User: The target is a putative signal-transduction protein from Treponema: MIIKDVMTKNPVCVEENTPITEAKQLMLKNGFGKLPVLNSSKKLVGIITKNDIAKASPSEATTLDMYEISYLLSKLTCGKCMTKKVLTVSENEVVEEAARLMIDNEIGCVPVVENDVVVGIVTESDLFQLFTNMFGARYKGVRANFYMQDKPGQLAGFAAKVAEAKGNVIAIVTRESEKQGTRRVTVKATDISIDSMKSILAESNAEIIDIRVI

The starting design is a 68-residue minibinder: SAELRRRLAAVRREMRRLFNAMERLIESDDDSESDEEFVRILHRKMERFIRLRREEVELMRMIAEADQ

Backbone model:
């Protein structure tokens, strides 16, 4: 998976001269907490966040102050309030690099740029969508989570047995195991019974952690 | 009370002065070397304006009660 395949294309952006009140309305309308900020040449120059807007806004404003404060905020621009140091990725980068950047830098999205032009944005929602797709969350089937020997051919042999039983593997995910010499594997397969899957796992010398129909 | 009304007038003058200062700060085309400092200064002025508004409301309430 590369970022181009996962990213939100044609993201909503604002300009440097866009009032922060308009940016806030766009954030609410689109369900985003951040918007890329572009200059007059359509190049990325920053990102405006709900926190940036909050920093410019008083924390204890009341209805008594709404006229004066709202007026002042309506004159305040994204260019003045935005975060100027923006982490970006290329559309040709691997998706897990975007995820790593988001985690390591505690950010909820990363603009995707080519030659300083925003071509997309990777959001937490995009990554959650990818995650649900990788596990086959929208398919009904048998889901098994198990330990398997960490040896060449073990996964291939298991998959072959599922195929012999006319099962269709729609998701395979492996991860590091706390048991030495093993991998933790999650499989989702359709067109196979839970009892057939249990038998195949036993034949594969796999230790079941969890198995269910979903 | 004359003293309460004098204090109210002073608070209102300071609020107007502060509002005008904030408006000029925002309208300035000054390419400050620190937009973060600009935002911090403006935020502090807005917080002070809100404190003055609270003082104004309290003084108005005290004057209203004194006139009862």
């Amino acid at each position: 998976m590369i970022i181009k395949d996962v990213m939100t294309k044609n993201p909503v952006c604002v300009e440097e001269n866009t009032p922060i009140t308009e940016a806030k309305q766009l954030m609410l309308k689109n369900g985003f907490g951040k918007l890329p900020v572009l200059n007059s040449s359509k190049k990325l120059v920053g990102i405006i966040t709900k926190n940036d807007i909050a920093k410019a806004s008083p924390s204890e404003a009341t209805t008594l102050d709404m006229y004066e404060i709202s007026y002042l905020l309506s004159k305040l621009t994204c260019g003045k309030c935005m975060t100027k140091k923006v982490l970006t990725v290329s559309e040709n980068e691997v998706v897990e690099e975007a995820a790593r950047l988001m985690i390591d830098n505690e950010i909820g999205c990363v603009p995707v740029v080519e030659n300083d032009v925003v071509v997309g944005i990777v959001t937490e929602s995009d990554l959650f969508q990818l995650f649900t797709n990788m596990f086959g969350a929208r398919y009904k089937g048998v889901r098994a989570n198990f330990y398997m020997q960490d040896k060449p051919g073990q996964l291939a042999g298991f998959a072959a047995k599922v195929a012999e039983a006319k099962g269709n593997v729609i998701a395979i995910v492996t991860r590091e195991s706390e048991k030495q010499g093993t991998r933790r594997v999650t499989v989702k397969a359709t067109d196979i019974s839970i009892d057939s899957m249990k038998s195949i796992l036993a034949e594969s010398n796999a230790e079941i952690i969890d198995i269910r129909v979903i | 009370s004359a003293e309460l009304r004098r204090r109210l007038a002073a608070v209102r003058r300071e609020m107007r002065r502060l509002f005008n200062a904030m408006e000029r700060l925002i309208e300035s085309d000054d390419d400050s070397e620190s937009d973060e400092e600009f935002v911090r200064i403006l935020h502090r002025k807005m917080e002070r304006f809100i404190r003055l508004r609270r003082e104004e409301v309290e003084l108005m309430r005290m004057i209203a009660e004194a006139d009862q």

Where do they meet?

Reply: The structures and the effects on binding described here are all computed predictions, not measurements. Two binder helices cover a stretch of target helices and loops from Lys55 to Lys84. In the middle, binder Phe19, Met22, Ile26, Phe38, Leu42 and Met46 meet a nonpolar patch that includes target Ile69, Leu72, Leu73 and Leu76. On one flank, binder Arg53 pairs with target Asp65 and Glu68. On the other, binder Asp35 lies by target Lys80 and Lys84.

User: Give a verdict on S34P: tighter, looser, or the same binding?

Reply: About the same, as predicted. Ser34, in a binder loop, has no stable contact with the target, whereas proline rests against target Lys80 and Lys84. The backbone of binder Ser28 gains a hydrogen bond to target Lys80, but binder Asp35 and Val39 lose their packing against target Lys80 and Cys81, respectively. These changes may cancel. The starting design remains the current lead.

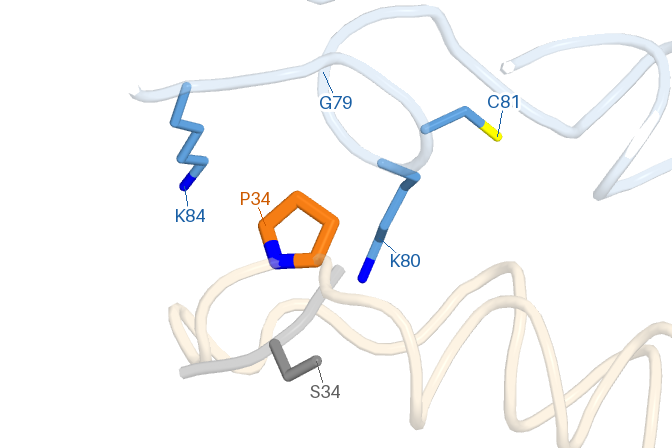
S34P, with the old binder laid onto the new pose, the old side chain gray, the new one orange, and target Gly79, Lys80, Cys81 and Lys84 blue. Throughout, dashed lines are the polar contacts of just the one model drawn; only those that persist from model to model count as bonds in the text.

User: How does L25M alter the way the binder recognises the target?

Reply: Predicted recognition improves. Position 25 is in the binder's first helix, and neither leucine nor methionine there touches the target consistently, so the contacts do not explain the gain. The L25M variant becomes the current lead.

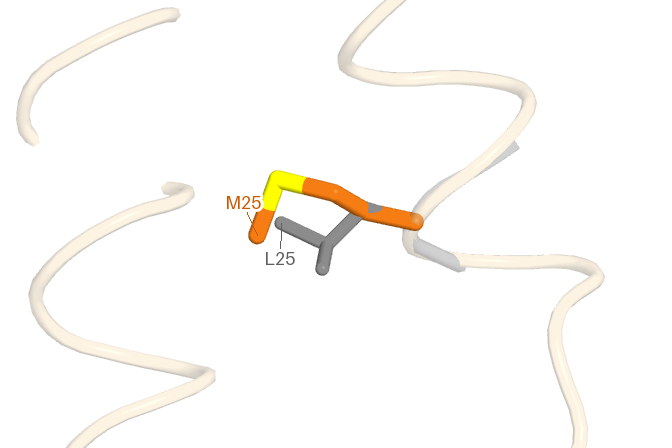
L25M, with no target residue near enough to be drawn.

User: Indicate whether F19N raises, lowers, or preserves binding.

Reply: It lowers predicted binding sharply. Phe19, in the binder's first helix, lies against target Glu68, Tyr71 and Leu72. With asparagine, no reliable pose emerges, so its contacts cannot be described. A small polar amide is probably a poor substitute for a ring covering tyrosine and leucine. The current lead keeps Phe19.

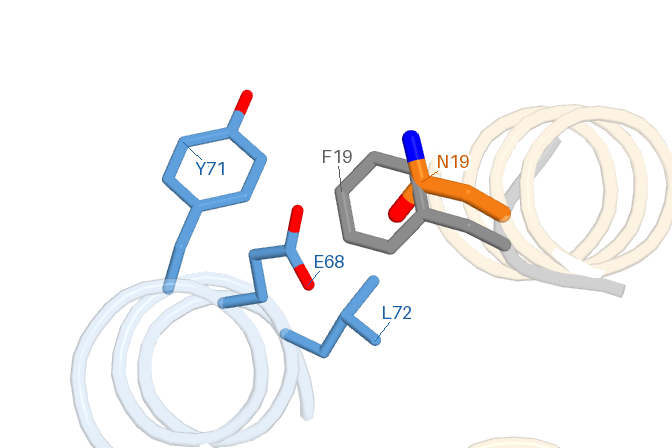
F19N, shown with target Glu68, Tyr71 and Leu72.

User: Is binding diminished in the V39D variant?

Reply: Yes, predicted binding is greatly diminished. Val39, in the binder's second helix, sits against target Ala56 and Cys81, while aspartate only grazes target Lys55 and Ala56. Target Lys80 also loses its packing with binder Asp35 and Phe38 and its salt bridge to that aspartate. New contacts from binder Ile26 and Ser28 do not compensate. The likely cost is placing a charge, which prefers water, where a nonpolar group fitted. Valine stays.

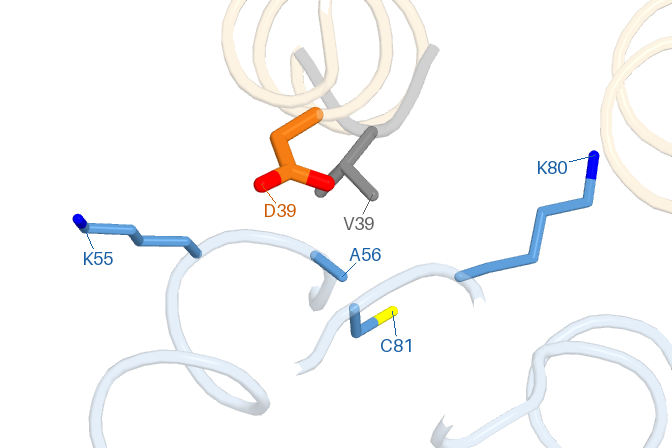
V39D, shown with target Lys55, Ala56, Lys80 and Cys81.

User: Will R53K let the binder engage the target more strongly?

Reply: No, it is expected to engage about as strongly. Arg53, in the binder's second helix, forms salt bridges with target Asp65 and Glu68. Lysine keeps the charge but leans on target Met66 instead, and binder Glu47 loses a hydrogen bond to target Ser59. This suggests that those salt bridges are replaceable. The edit is not carried forward.

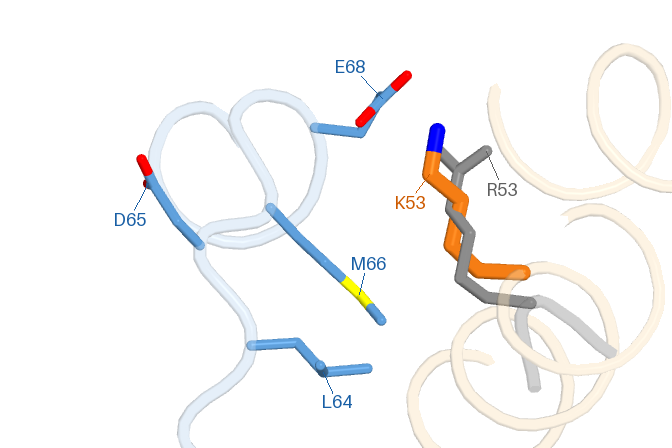
R53K, shown with target Leu64, Asp65, Met66 and Glu68.

User: Does F49G improve binding?

Reply: No, it makes predicted binding worse. Phe49, in the binder's second helix, rests on target Glu68, whereas glycine merely brushes target Met66. Binder Ile50 gains contact with target Thr62, but binder Glu23 loses its hold on target Tyr71, and binder Glu47 loses a hydrogen bond to target Ser59. Glycine removes packing surface and tends to destabilise helices, and either could matter. Phenylalanine stays.

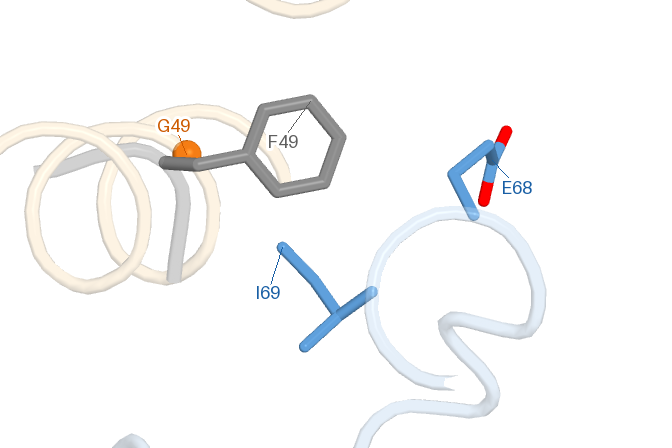
F49G, shown with target Glu68 and Ile69.

User: What is the verdict on F49W: tighter, looser, or the same?

Reply: Modelled binding is about the same. Tryptophan keeps the contact with target Glu68 and extends to target Asp65 and Ile69, and binder Ile50 also reaches that isoleucine. The larger aromatic seems to fit, but its extra contacts bring no clear benefit. The current lead is unchanged.

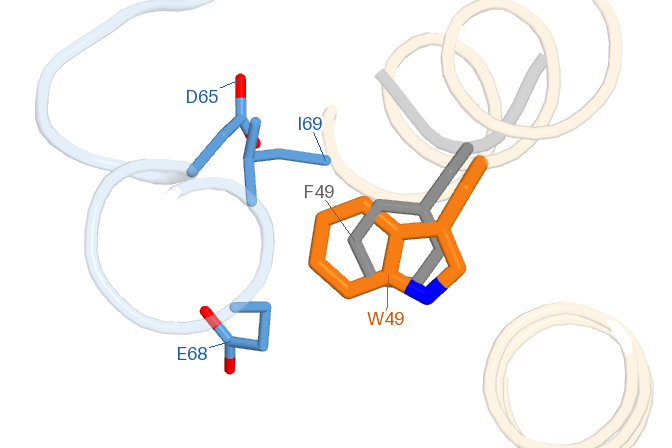
F49W, shown with target Asp65, Glu68 and Ile69.

User: How does F49I affect recognition?

Reply: Recognition is predicted to worsen. Isoleucine touches target Ile69 instead of Glu68. Binder Arg53 loses its salt bridge to target Glu68, and binder Glu23 and Met46 lose packing against target Tyr71 and Leu72, respectively. Being nonpolar is apparently not enough here, and a branched chain may support the surrounding interface less well than a flat ring. The edit is set aside.

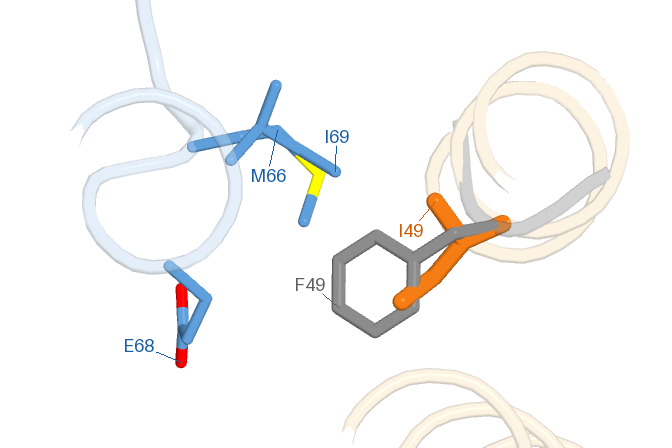
F49I, shown with target Met66, Glu68 and Ile69.

User: Does F19W raise, lower, or preserve binding?

Reply: It lowers computed binding. Tryptophan keeps phenylalanine's contact with target Leu72 but trades target Glu68 and Tyr71 for Ile69. Binder Glu23 loses its hydrogen bond to target Tyr71, and binder Met46 leaves target Ile69, although binder His43 and Arg54 gain contacts. Taken with F19N, this suggests a site suited to both the size and the nonpolar character of phenylalanine, which stays.

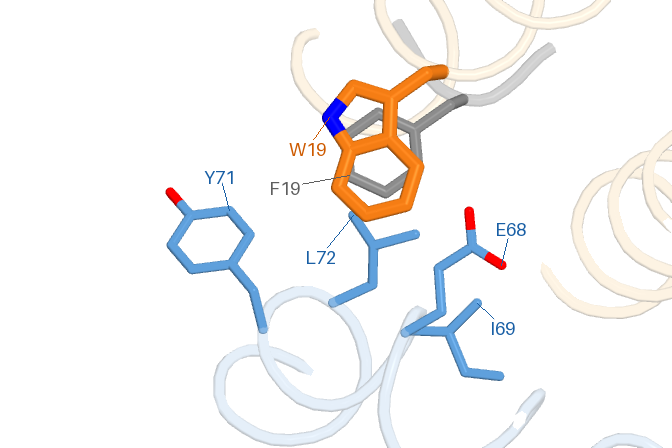
F19W, shown with target Glu68, Ile69, Tyr71 and Leu72.

User: Is binding diminished with E27L?

Reply: No, it is predicted to be enhanced. Glu27, in the binder's first helix, only skims target Tyr71 and Lys75, and leucine makes no lasting target contact. Binder Val39 gains packing against target Lys55, but the contacts at position 27 itself do not explain the result. The current lead now carries L25M and E27L.

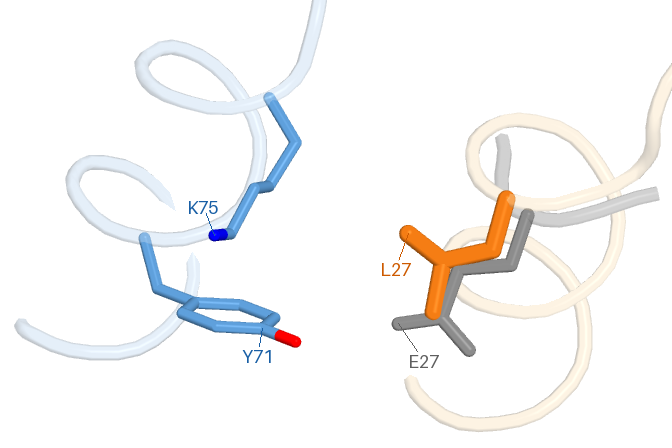
E27L, shown with target Tyr71 and Lys75.

User: Will L42N make the binder engage more strongly?

Reply: No, about as strongly, by prediction. Leu42, in the binder's second helix, sits against target Leu76, which asparagine hardly reaches. Binder His43 gains packing against target Ser57 and loses its hydrogen bond to the backbone of target Lys55. The leucine contact seems to contribute little, despite its nonpolar setting. This step leaves the current lead as it is.

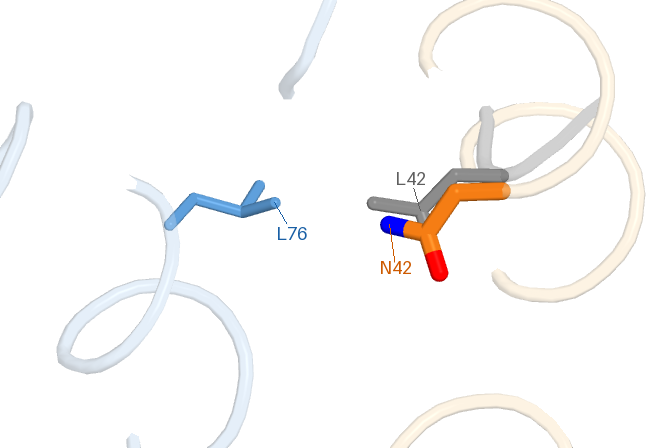
L42N, shown with target Leu76.

User: Does F49H improve binding?

Reply: No, modelled binding is worse. In the current lead, binder Phe49 contacts target Met66, Glu68 and Ile69. Histidine keeps only target Glu68, adding a hydrogen bond to it. Binder Ile50 and Arg53 also lose contact with target Met66, while binder His43 and Ile50 gain packing elsewhere. A smaller, more polar ring probably gives up more than the hydrogen bond returns, consistent with a preference for a large, mostly nonpolar aromatic. Phenylalanine stays.

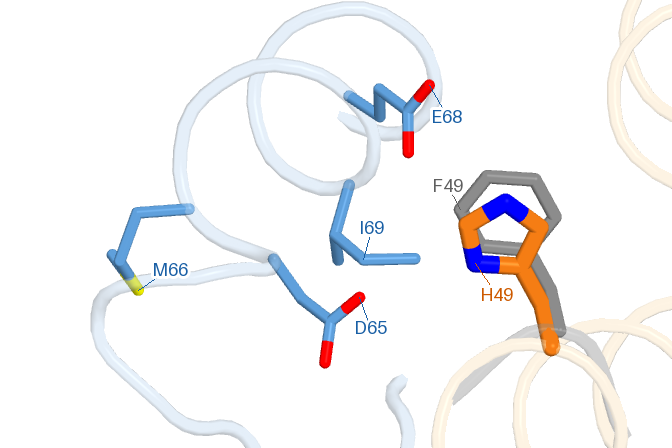
F49H, shown with target Asp65, Met66, Glu68 and Ile69.

User: Give a verdict on D35N: tighter, looser, or the same?

Reply: Tighter, according to the prediction. Asp35, in the binder's second helix, lies against target Lys80 and forms a salt bridge with target Lys84. Asparagine keeps the packing and exchanges the salt bridge for hydrogen bonds to the backbone of target Gly79 and Met82. Its amide can donate hydrogen bonds to backbone carbonyls, which a carboxylate cannot, and these may anchor it better than pairing with a flexible lysine. D35N joins L25M and E27L in the current lead.

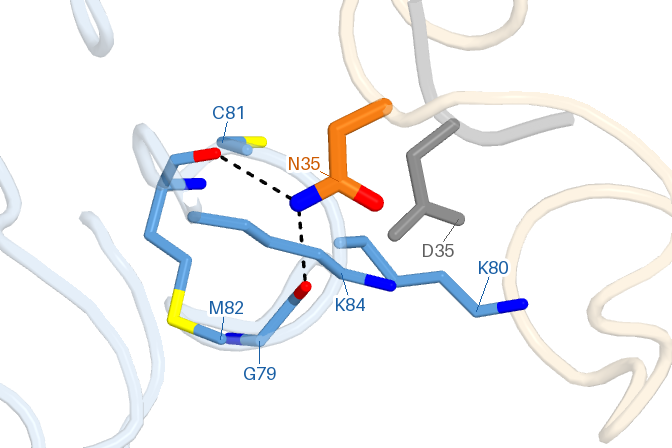
D35N, shown with target Gly79, Lys80, Cys81, Met82 and Lys84.

User: How does L27F alter recognition?

Reply: Predicted recognition is essentially unchanged. In the current lead, binder Leu27 just brushes target Lys75. Phenylalanine settles against that lysine, while binder Glu23 loses its packing with target Tyr71, perhaps an even trade. Leucine stays.

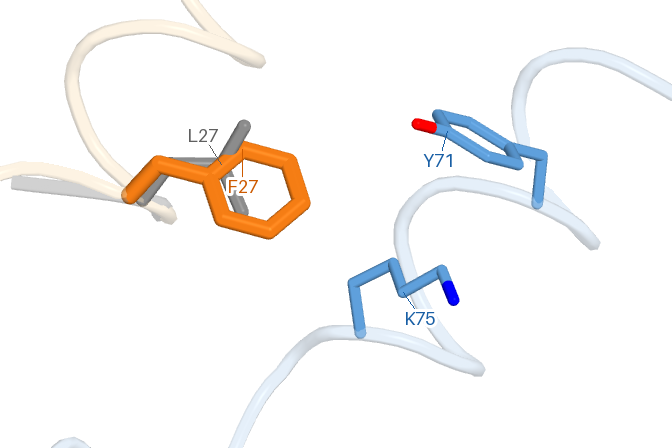
L27F, shown with target Tyr71 and Lys75.

User: Indicate whether L27D raises, lowers, or preserves binding.

Reply: It preserves computed binding. Aspartate replaces leucine's glancing contact with a salt bridge to target Lys75, and binder Glu23 pairs with that lysine too. Such pairs often add little when water competes for them. Since an acidic residue does as well as leucine here, removing negative charge is unlikely to explain the earlier E27L gain by itself. The current lead stands.

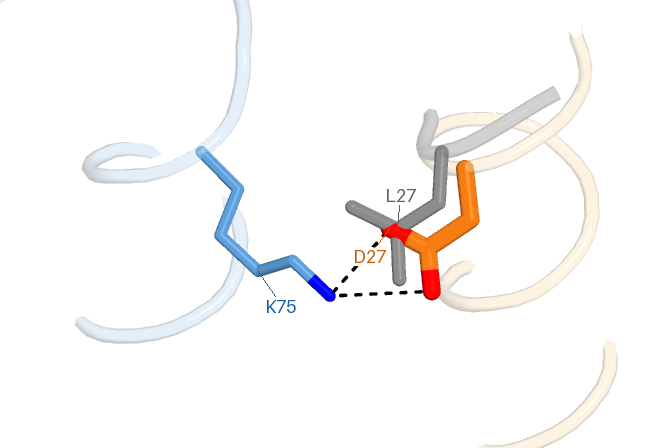
L27D, shown with target Lys75.

User: Is binding diminished in the E33M variant?

Reply: No, it is predicted to stay about the same. Position 33 lies in a binder loop, where neither glutamate nor methionine holds a contact with the target, which fits a neutral step. The edit is not kept.

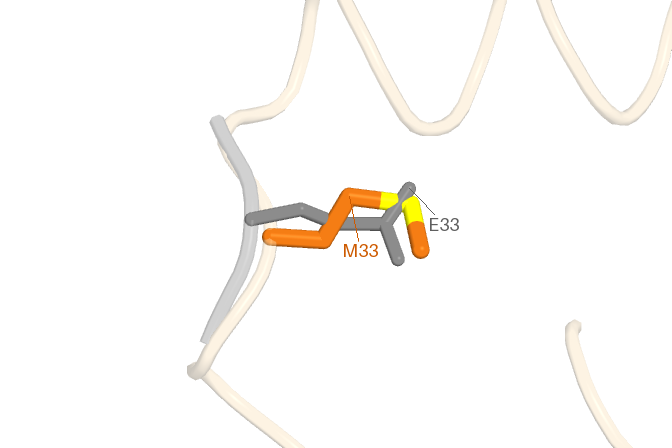
E33M, with no target residue near enough to be drawn.

User: Which design ranks best overall?

Reply: The one carrying L25M, E27L and D35N. Its predicted binding is far better than that of the starting design, and its interface is modelled with confidence. Its sequence is: SAELRRRLAAVRREMRRLFNAMERMILSDDDSESNEEFVRILHRKMERFIRLRREEVELMRMIAEADQ

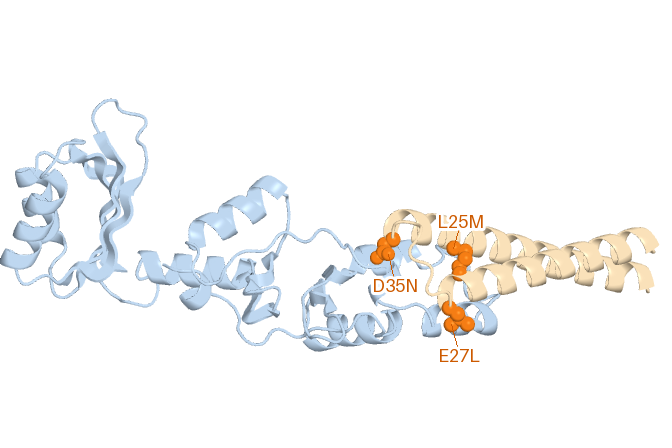
The whole final complex, with the target pale blue, the binder pale orange, and the side chains that differ from the start as orange spheres.

User: What does this target want from a binder?

Reply: The predictions favor well-fitted nonpolar side chains at binder positions 19, 39 and 49. Position 19 does best with phenylalanine against target Glu68, Tyr71 and Leu72. Position 39 suits valine beside target Lys55, Ala56 and Cys81, though aspartate is the only comparison. Position 49 favors a large aromatic, phenylalanine or tryptophan, over target Glu68. Binder Met22, Ile26, Phe38 and Met46 cover the target's leucine patch, and binder His43 and Glu47 hydrogen-bond to the target backbone at Lys55, Ser57 and Ser59, but no step tests them directly.

At the edge, the predictions favor asparagine at binder position 35, bonded to the backbone of target Gly79 and Met82. They also favor binder Met25 over leucine and Leu27 over glutamate, for reasons the contacts leave open, with phenylalanine or aspartate serving about as well at 27. Binder positions 33, 34, 42 and 53 each tolerate the substitution tried.

The predictions argue against asparagine or tryptophan at binder position 19, aspartate at 39, and glycine, isoleucine or histidine at 49. They also give no reason to pursue contacts for their own sake, since extra packing or a new salt bridge often leaves expected binding where it was.